Engineer: The target is a streptococcal SIS domain-containing protein: MIDEVLGDVKNTIKLMKNVELDRIFSVLNKANNVIIYATGFTQNNFAKEFSKELFLFERPNFLLSGETDFSAISNMLNDEDLVIIISLSGNTPSIQETLKNLMLKQVSILGITEFGDSFLRQHSTYQLYYETSELEVNFKDSKSMSGLYVILILVARMYNLYRRQYKHKL

The starting design is a 75-residue minibinder: RRSSLARLVSRMMRFLRSMMRRARRRGGGGKESAQALRILRRYYRQYRNLLNYYNDDDNFYYFYDDDDDRRRRRR

The two are predicted to dock like this:
Amino acid sequence: MIDEVLGDVKNTIKLMKNVELDRIFSVLNKANNVIIYATGFTQNNFAKEFSKELFLFERPNFLLSGETDFSAISNMLNDEDLVIIISLSGNTPSIQETLKNLMLKQVSILGITEFGDSFLRQHSTYQLYYETSELEVNFKDSKSMSGLYVILILVARMYNLYRRQYKHKL
Amino acid sequence: RRSSLARLVSRMMRFLRSMMRRARRRGGGGKESAQALRILRRYYRQYRNLLNYYNDDDNFYYFYDDDDDRRRRRR
């Protein structure tokens, strides 16, 4: 168990290092509106911290709490906006129609999922991945979500560093 | 002063007003437009309450300052 958690964090950081994060930070900085939606209970809890940190780092955003809110607000977005979707598998059926509509409107989409291919990956503009492992068979949610927390914390903090450097050069 | 925090909240309120204007233009009275407006008004009210909350000096420290709670609870 301990080694699996440590491995998930290590592998998540390794996956993150292969991403051109400056492109994500640029769209995060320049977007008119930033909408955040998480498809699961644990994902939503971590998304609350992520949303709060982005707000404190001068990136206003809306963490939407349900599929109804997500669908209704997504209908109003345009190609100047960014939607951040936080999911485990990236294959949650209830959001797939909304994702297709966002893609057709050329809304930027950042998908954050466990490593692998998914509907969300195929319909996102940008991708970030976290590593998961099975912890114990006795738990209902047996996958480790430590990688998700780590990547969200790092993205928010590194965005703040990017934003401060960008602001100084302007 | 709390100008940076009030500035952040004011930015969110301006964004919400812009989105509400967008919803009114697109909706033509449809059910989806009315639902979006209800959602946006709910967020707007939450941020307006937050802005009023920050104008009280005692409330400011609960959100941003790691001002040790023990200092504020002195007898």

What is the site like?

Analyst: It includes the target's Phe55, a loop from Glu58 to Ser65, a helix bearing Asp69, Ile73 and Met76, and nearby Asn32, Asn33 and Asp81. All structures and binding outcomes here are computed, not measured.

Engineer: On the binder, what about phenylalanine in place of Met19 and leucine in place of Glu32?

Analyst: The starting design cannot be placed reliably, so its contacts are unknown. The variant scores about the same and is equally hard to place. The start remains the parent, the best design so far.

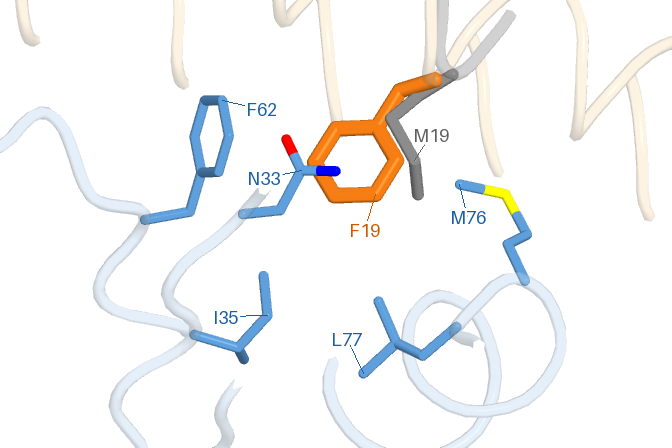
Phenylalanine in place of Met19, old side chain gray and new orange, with target Asn33, Phe62 and Met76 in blue. Only one of the repeated predictions is pictured each time, with dashes for its possible hydrogen bonds; some don't hold up in repeat predictions, and the text doesn't count them.

Engineer: And alanine, threonine, leucine and glutamine in place of Leu5, Leu8, Val9 and Arg26, respectively?

Analyst: All lie in the first helix, with no known contacts. This variant is expected to be a stronger binder and becomes the parent. Ala5, Thr8 and Leu9 gather around target Phe55, Thr8 also meets target Pro60, and Gln26 grazes target Asn75 and Met76. Smaller residues at 5 and 8 may let the helix settle, though no swap is isolated.

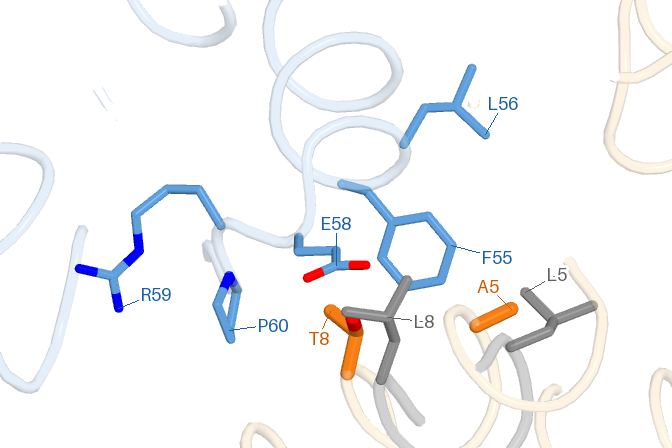
Threonine in place of Leu8 and alanine in place of Leu5, with target Phe55 and Pro60.

Engineer: Tyrosine in place of Arg22?

Analyst: Arg22 forms a salt bridge with target Asp81 and lies against target Met76, hydrogen-bonding to its backbone. Predicted binding hardly changes, so the parent stays. Tyrosine keeps only the packing, suggesting those polar links are dispensable.

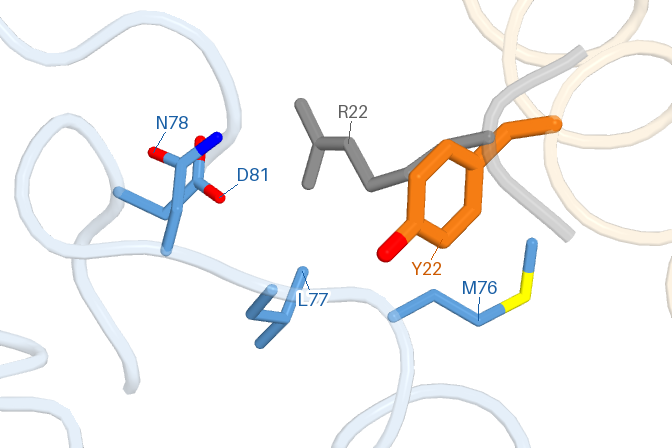
Tyrosine in place of Arg22, with target Met76 and Asp81.

Engineer: Tryptophan in place of Arg11, with arginine in place of Tyr54?

Analyst: Arg11 hydrogen-bonds to the target's Glu58 backbone and touches its Pro60, near its like-charged Arg59. Tyr54, in the second helix, contacts target Phe55. The pair is expected to reduce affinity. Trp11 keeps only the proline contact and Arg54 has no stable partner, so either loss could matter.

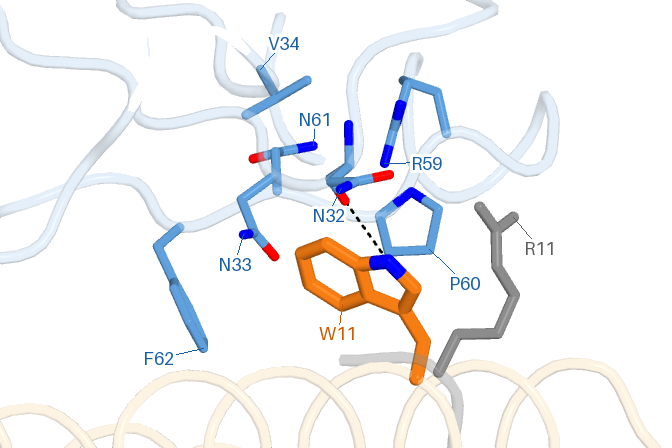
Tryptophan in place of Arg11, with target Arg59 and Pro60.

Engineer: Valine in place of Ile39?

Analyst: This second-helix residue rests on target Thr68, Asp69 and Ile73. The variant is about level by the score and is not kept. Valine still reaches the latter two, which apparently suffices.

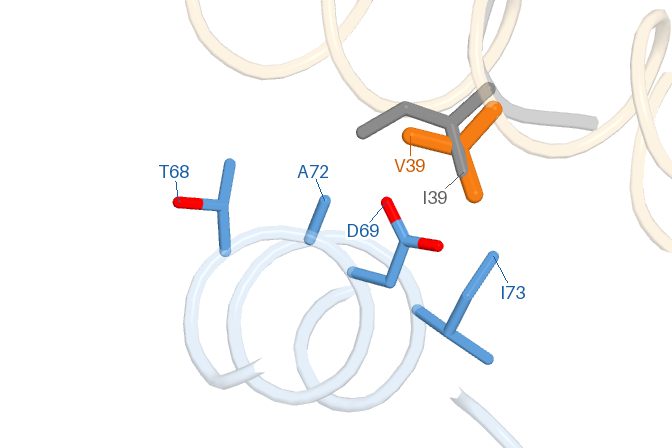
Valine in place of Ile39, with target Thr68, Asp69 and Ile73.

Engineer: Glutamine in place of Arg42 and aspartate in place of Tyr54?

Analyst: Arg42 pairs with target Asp69, while Tyr54 touches target Phe55. The variant is predicted to bind worse. Both contacts vanish, as does binder Tyr43's hydrogen bond to target Ser65. Lost charge pairing and aromatic packing may both contribute.

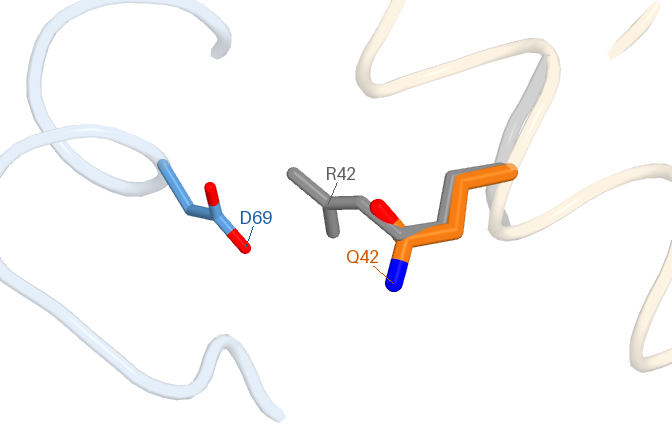
Glutamine in place of Arg42, with target Asp69.

Engineer: What about phenylalanine in place of Met19 alone?

Analyst: In this parent, Met19 touches target Asn33. The swap is inferior by the score. The ring meets target Met76 instead, and binder Leu16 and Tyr47 lose target Phe62, so its bulk may disturb neighboring packing.

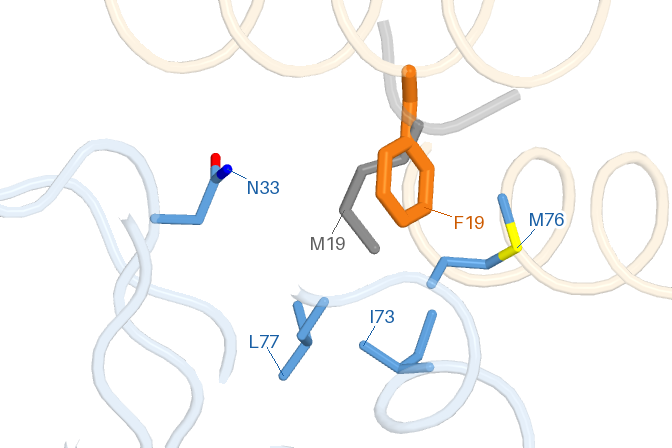
Phenylalanine in place of Met19, with target Asn33 and Met76.

Engineer: Proline, valine, valine and phenylalanine in place of Ala5, Ala36, Leu40 and Tyr43?

Analyst: The first three touch target Phe55, Met76 and Ile73, respectively. Tyr43 hydrogen-bonds to the target's Asp69 and Ser65 backbone. A weaker binder is expected. Pro5 and Val36 keep their partners, Val40 falls short, and Phe43 lies along target residues 62 to 64 without those bonds. The missing hydroxyl is one plausible cause.

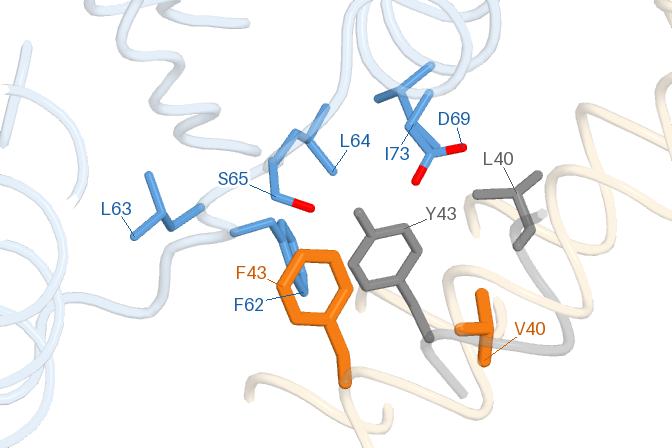
Phenylalanine in place of Tyr43 and valine in place of Leu40, with target Ser65, Asp69 and Ile73.

Engineer: Glutamine in place of Phe15?

Analyst: Phe15, in the first helix, sits against target Asn32, Asn33 and Phe62. The variant is predicted to bind far better and is the new parent. Glutamine still touches target Phe62 and adds a hydrogen bond to the target's Asn32 backbone. An amide probably suits this polar edge better than a ring.

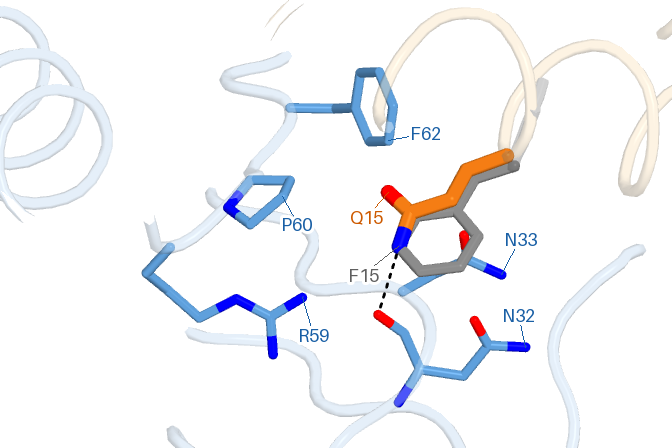
Glutamine in place of Phe15, with target Asn32, Asn33 and Phe62.

Engineer: Leucine in place of Phe63?

Analyst: From the binder's third helix, Phe63 reaches target Lys52, Phe55 and Leu56. Expected affinity is essentially unchanged, and the parent stands. Leucine makes no lasting contact, so that packing seems to add little.

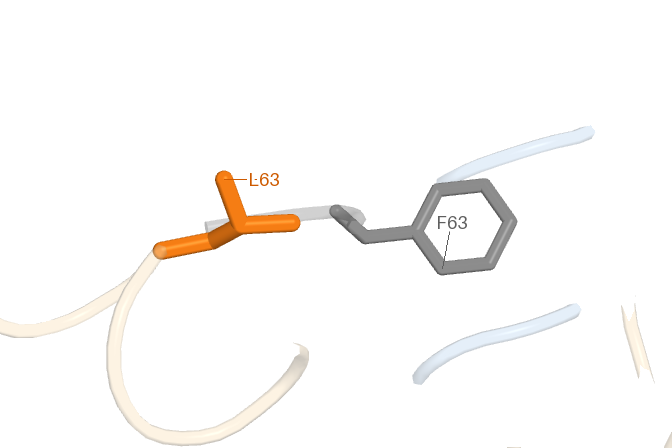
Leucine in place of Phe63, with the old binder overlaid on the new pose and no target residue close enough to draw.

Engineer: Lysine in place of Ala6 and leucine in place of Met13?

Analyst: Neither first-helix residue steadily touches the target. The pair is expected to enhance affinity and is carried forward. The new residues make no steady contact either, so contacts do not explain the gain.

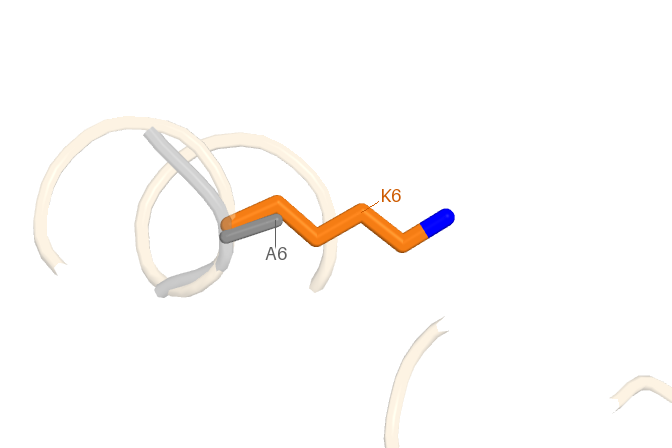
Lysine in place of Ala6, with no target residue close enough to draw.

Engineer: Isoleucine, glutamate, valine and glutamine in place of Leu9, Arg11, Gln35 and Ile39?

Analyst: Leu9 touches target Phe55, Arg11 bonds to the target's Glu58 backbone, Gln35 brushes target Thr68, and Ile39 spans target Thr68, Asp69 and Ile73. By the score, the variant is inferior. Ile9 keeps its partner and Val35 meets target Ala72, but Glu11 loses the bond and Gln39 retains only target Asp69. Glutamate cannot donate that hydrogen bond, and glutamine may be too polar at 39.

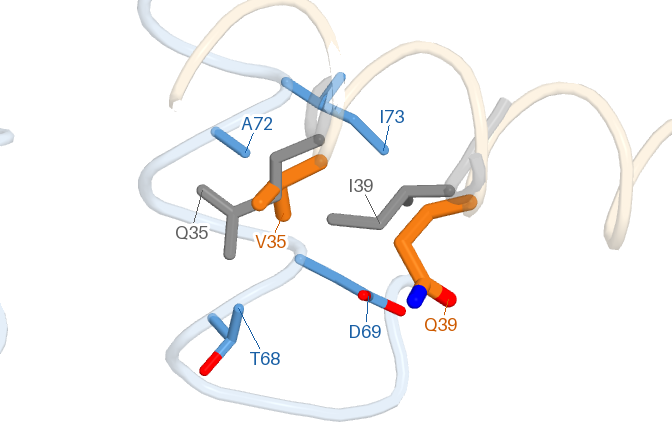
Glutamine in place of Ile39 and valine in place of Gln35, with target Asp69, Ala72 and Ile73.

Engineer: Histidine, phenylalanine, glutamate and threonine in place of Leu9, Met12, Arg42 and Tyr47?

Analyst: Met12 nestles among target Phe55, Pro60 and Phe62, with Leu9 on the first ring and Tyr47 on the second. Arg42 pairs with target Asp69. Predicted binding is worse. The binder shifts, His9 and Glu42 disengage, Phe12 misses target Phe62, and Thr47 meets target Phe55. Disrupted packing and repulsion between acids are both plausible.

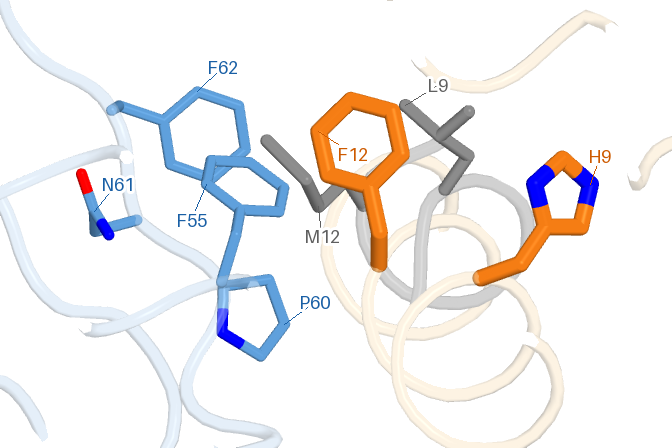
Phenylalanine in place of Met12 and histidine in place of Leu9, with target Phe55, Pro60 and Phe62.

Engineer: Isoleucine in place of Phe63?

Analyst: In the current parent, Phe63 has no stable target partner. The two score about alike, so the parent stays. Isoleucine reaches target Phe55, again suggesting that contact from here matters little.

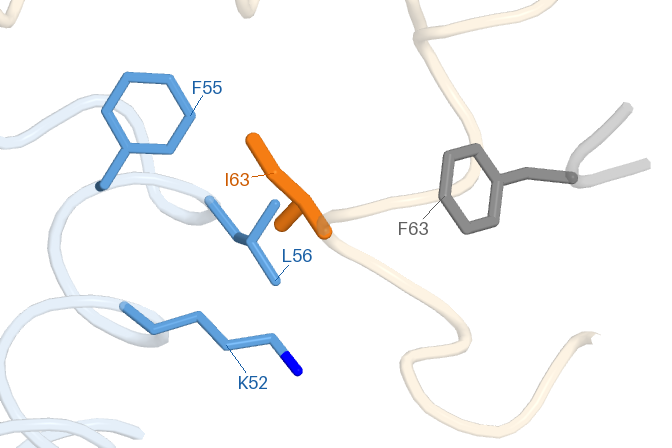
Isoleucine in place of Phe63, with the old binder overlaid on the new pose beside target Lys52, Phe55 and Leu56.

Engineer: Glutamate, proline, glutamine and proline in place of Arg1, Ala5, Leu16 and Tyr47?

Analyst: Arg1 has no steady partner, Ala5 touches target Phe55, and the other two touch target Phe62. This is expected to be a much weaker binder. The pose moves, Glu1 grazes target Arg164, and the other three lose contact. Prolines may distort both helices, while glutamine removes a nonpolar surface.

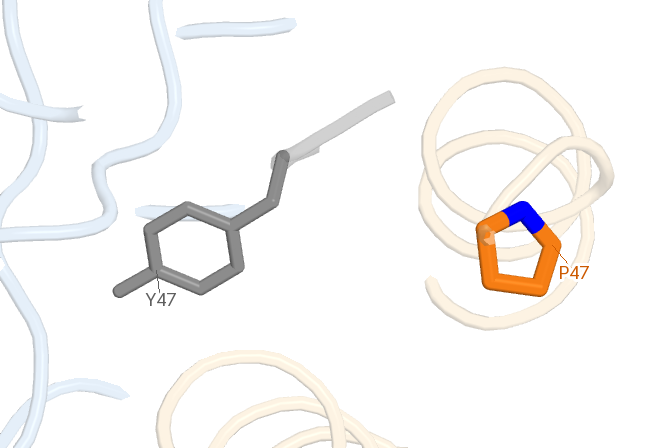
Proline in place of Tyr47, with the old binder overlaid on the new pose and no target residue close enough to draw.

Engineer: Valine, serine, phenylalanine and asparagine in place of Leu9, Ala23, Gln26 and Arg42?

Analyst: Leu9 meets target Phe55, Ala23 and Gln26 meet target Met76, and Arg42 pairs with target Asp69. The swaps are expected to reduce affinity sharply. Val9 and Ser23 keep their partners, but Phe26 and Asn42 do not, and binder Ile39 and Tyr43 lose some packing. The hold on the target helix probably loosens.

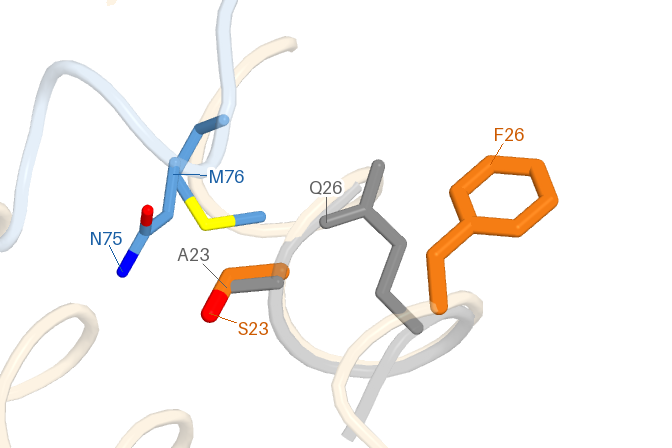
Phenylalanine in place of Gln26 and serine in place of Ala23, with target Asn75 and Met76.

Engineer: Methionine, isoleucine, leucine and methionine in place of Ala5, Met12, Ala23 and Gln26?

Analyst: The first two sit at the target's Phe55 patch, the others on its Met76. The variant is predicted to bind worse. All four keep their partners, with Met5 adding target Leu56 and Ile12 target Asn61. However, binder Ser4 loses its bond to target Glu58, and Gln15 leaves target Phe62. Added bulk or branching may spoil the fit.

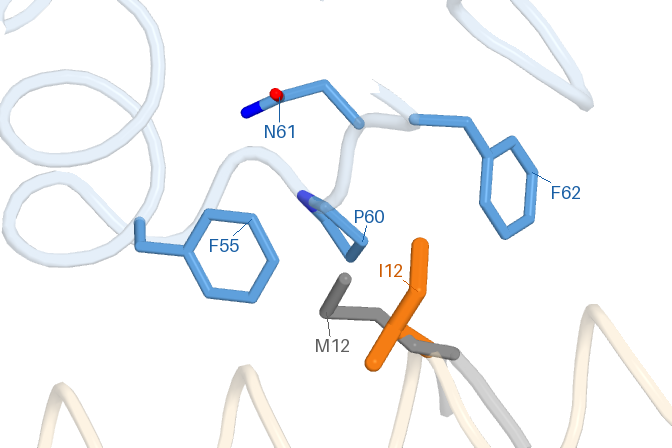
Isoleucine in place of Met12, with target Phe55, Pro60, Asn61 and Phe62.

Engineer: Which design is best overall?

Analyst: The one carrying Ala5, Lys6, Thr8, Leu9, Leu13, Gln15 and Gln26. It has a confidently modelled interface and is predicted to bind far better than the start: RRSSAKRTLSRMLRQLRSMMRRARRQGGGGKESAQALRILRRYYRQYRNLLNYYNDDDNFYYFYDDDDDRRRRRR

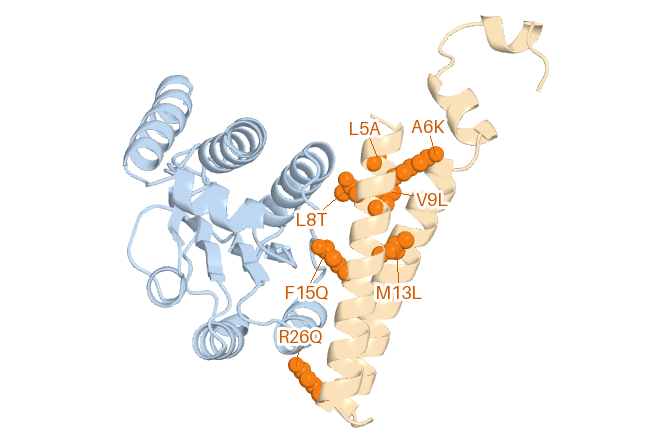
The final complex, target pale blue and binder pale orange, with side chains that differ from the start as orange spheres.

Engineer: What does this target want from a binder?

Analyst: The predictions favor two helices covering its nonpolar patches, with polar links at the edges. Around the target's Phe55, Pro60 and Phe62, that means small residues at binder positions 5 and 8 and hydrophobic ones at 9, 12, 16 and 47. Glutamine at 15, bonding to the target backbone, has the clearest individual support, and methionine is preferred to phenylalanine at 19.

Along the target helix, they favor isoleucine or valine at binder position 39, leucine at 40, and Arg42 and Tyr43 facing target Asp69. Binder Arg11 supplies another backbone bond on the target loop. Most of this evidence comes from grouped swaps, so it is less certain. Binder positions 22 and 63 appear tolerant. The predictions argue against helix prolines, acids at 11 or 42, and enlarging several snug side chains at once, even when that adds contacts.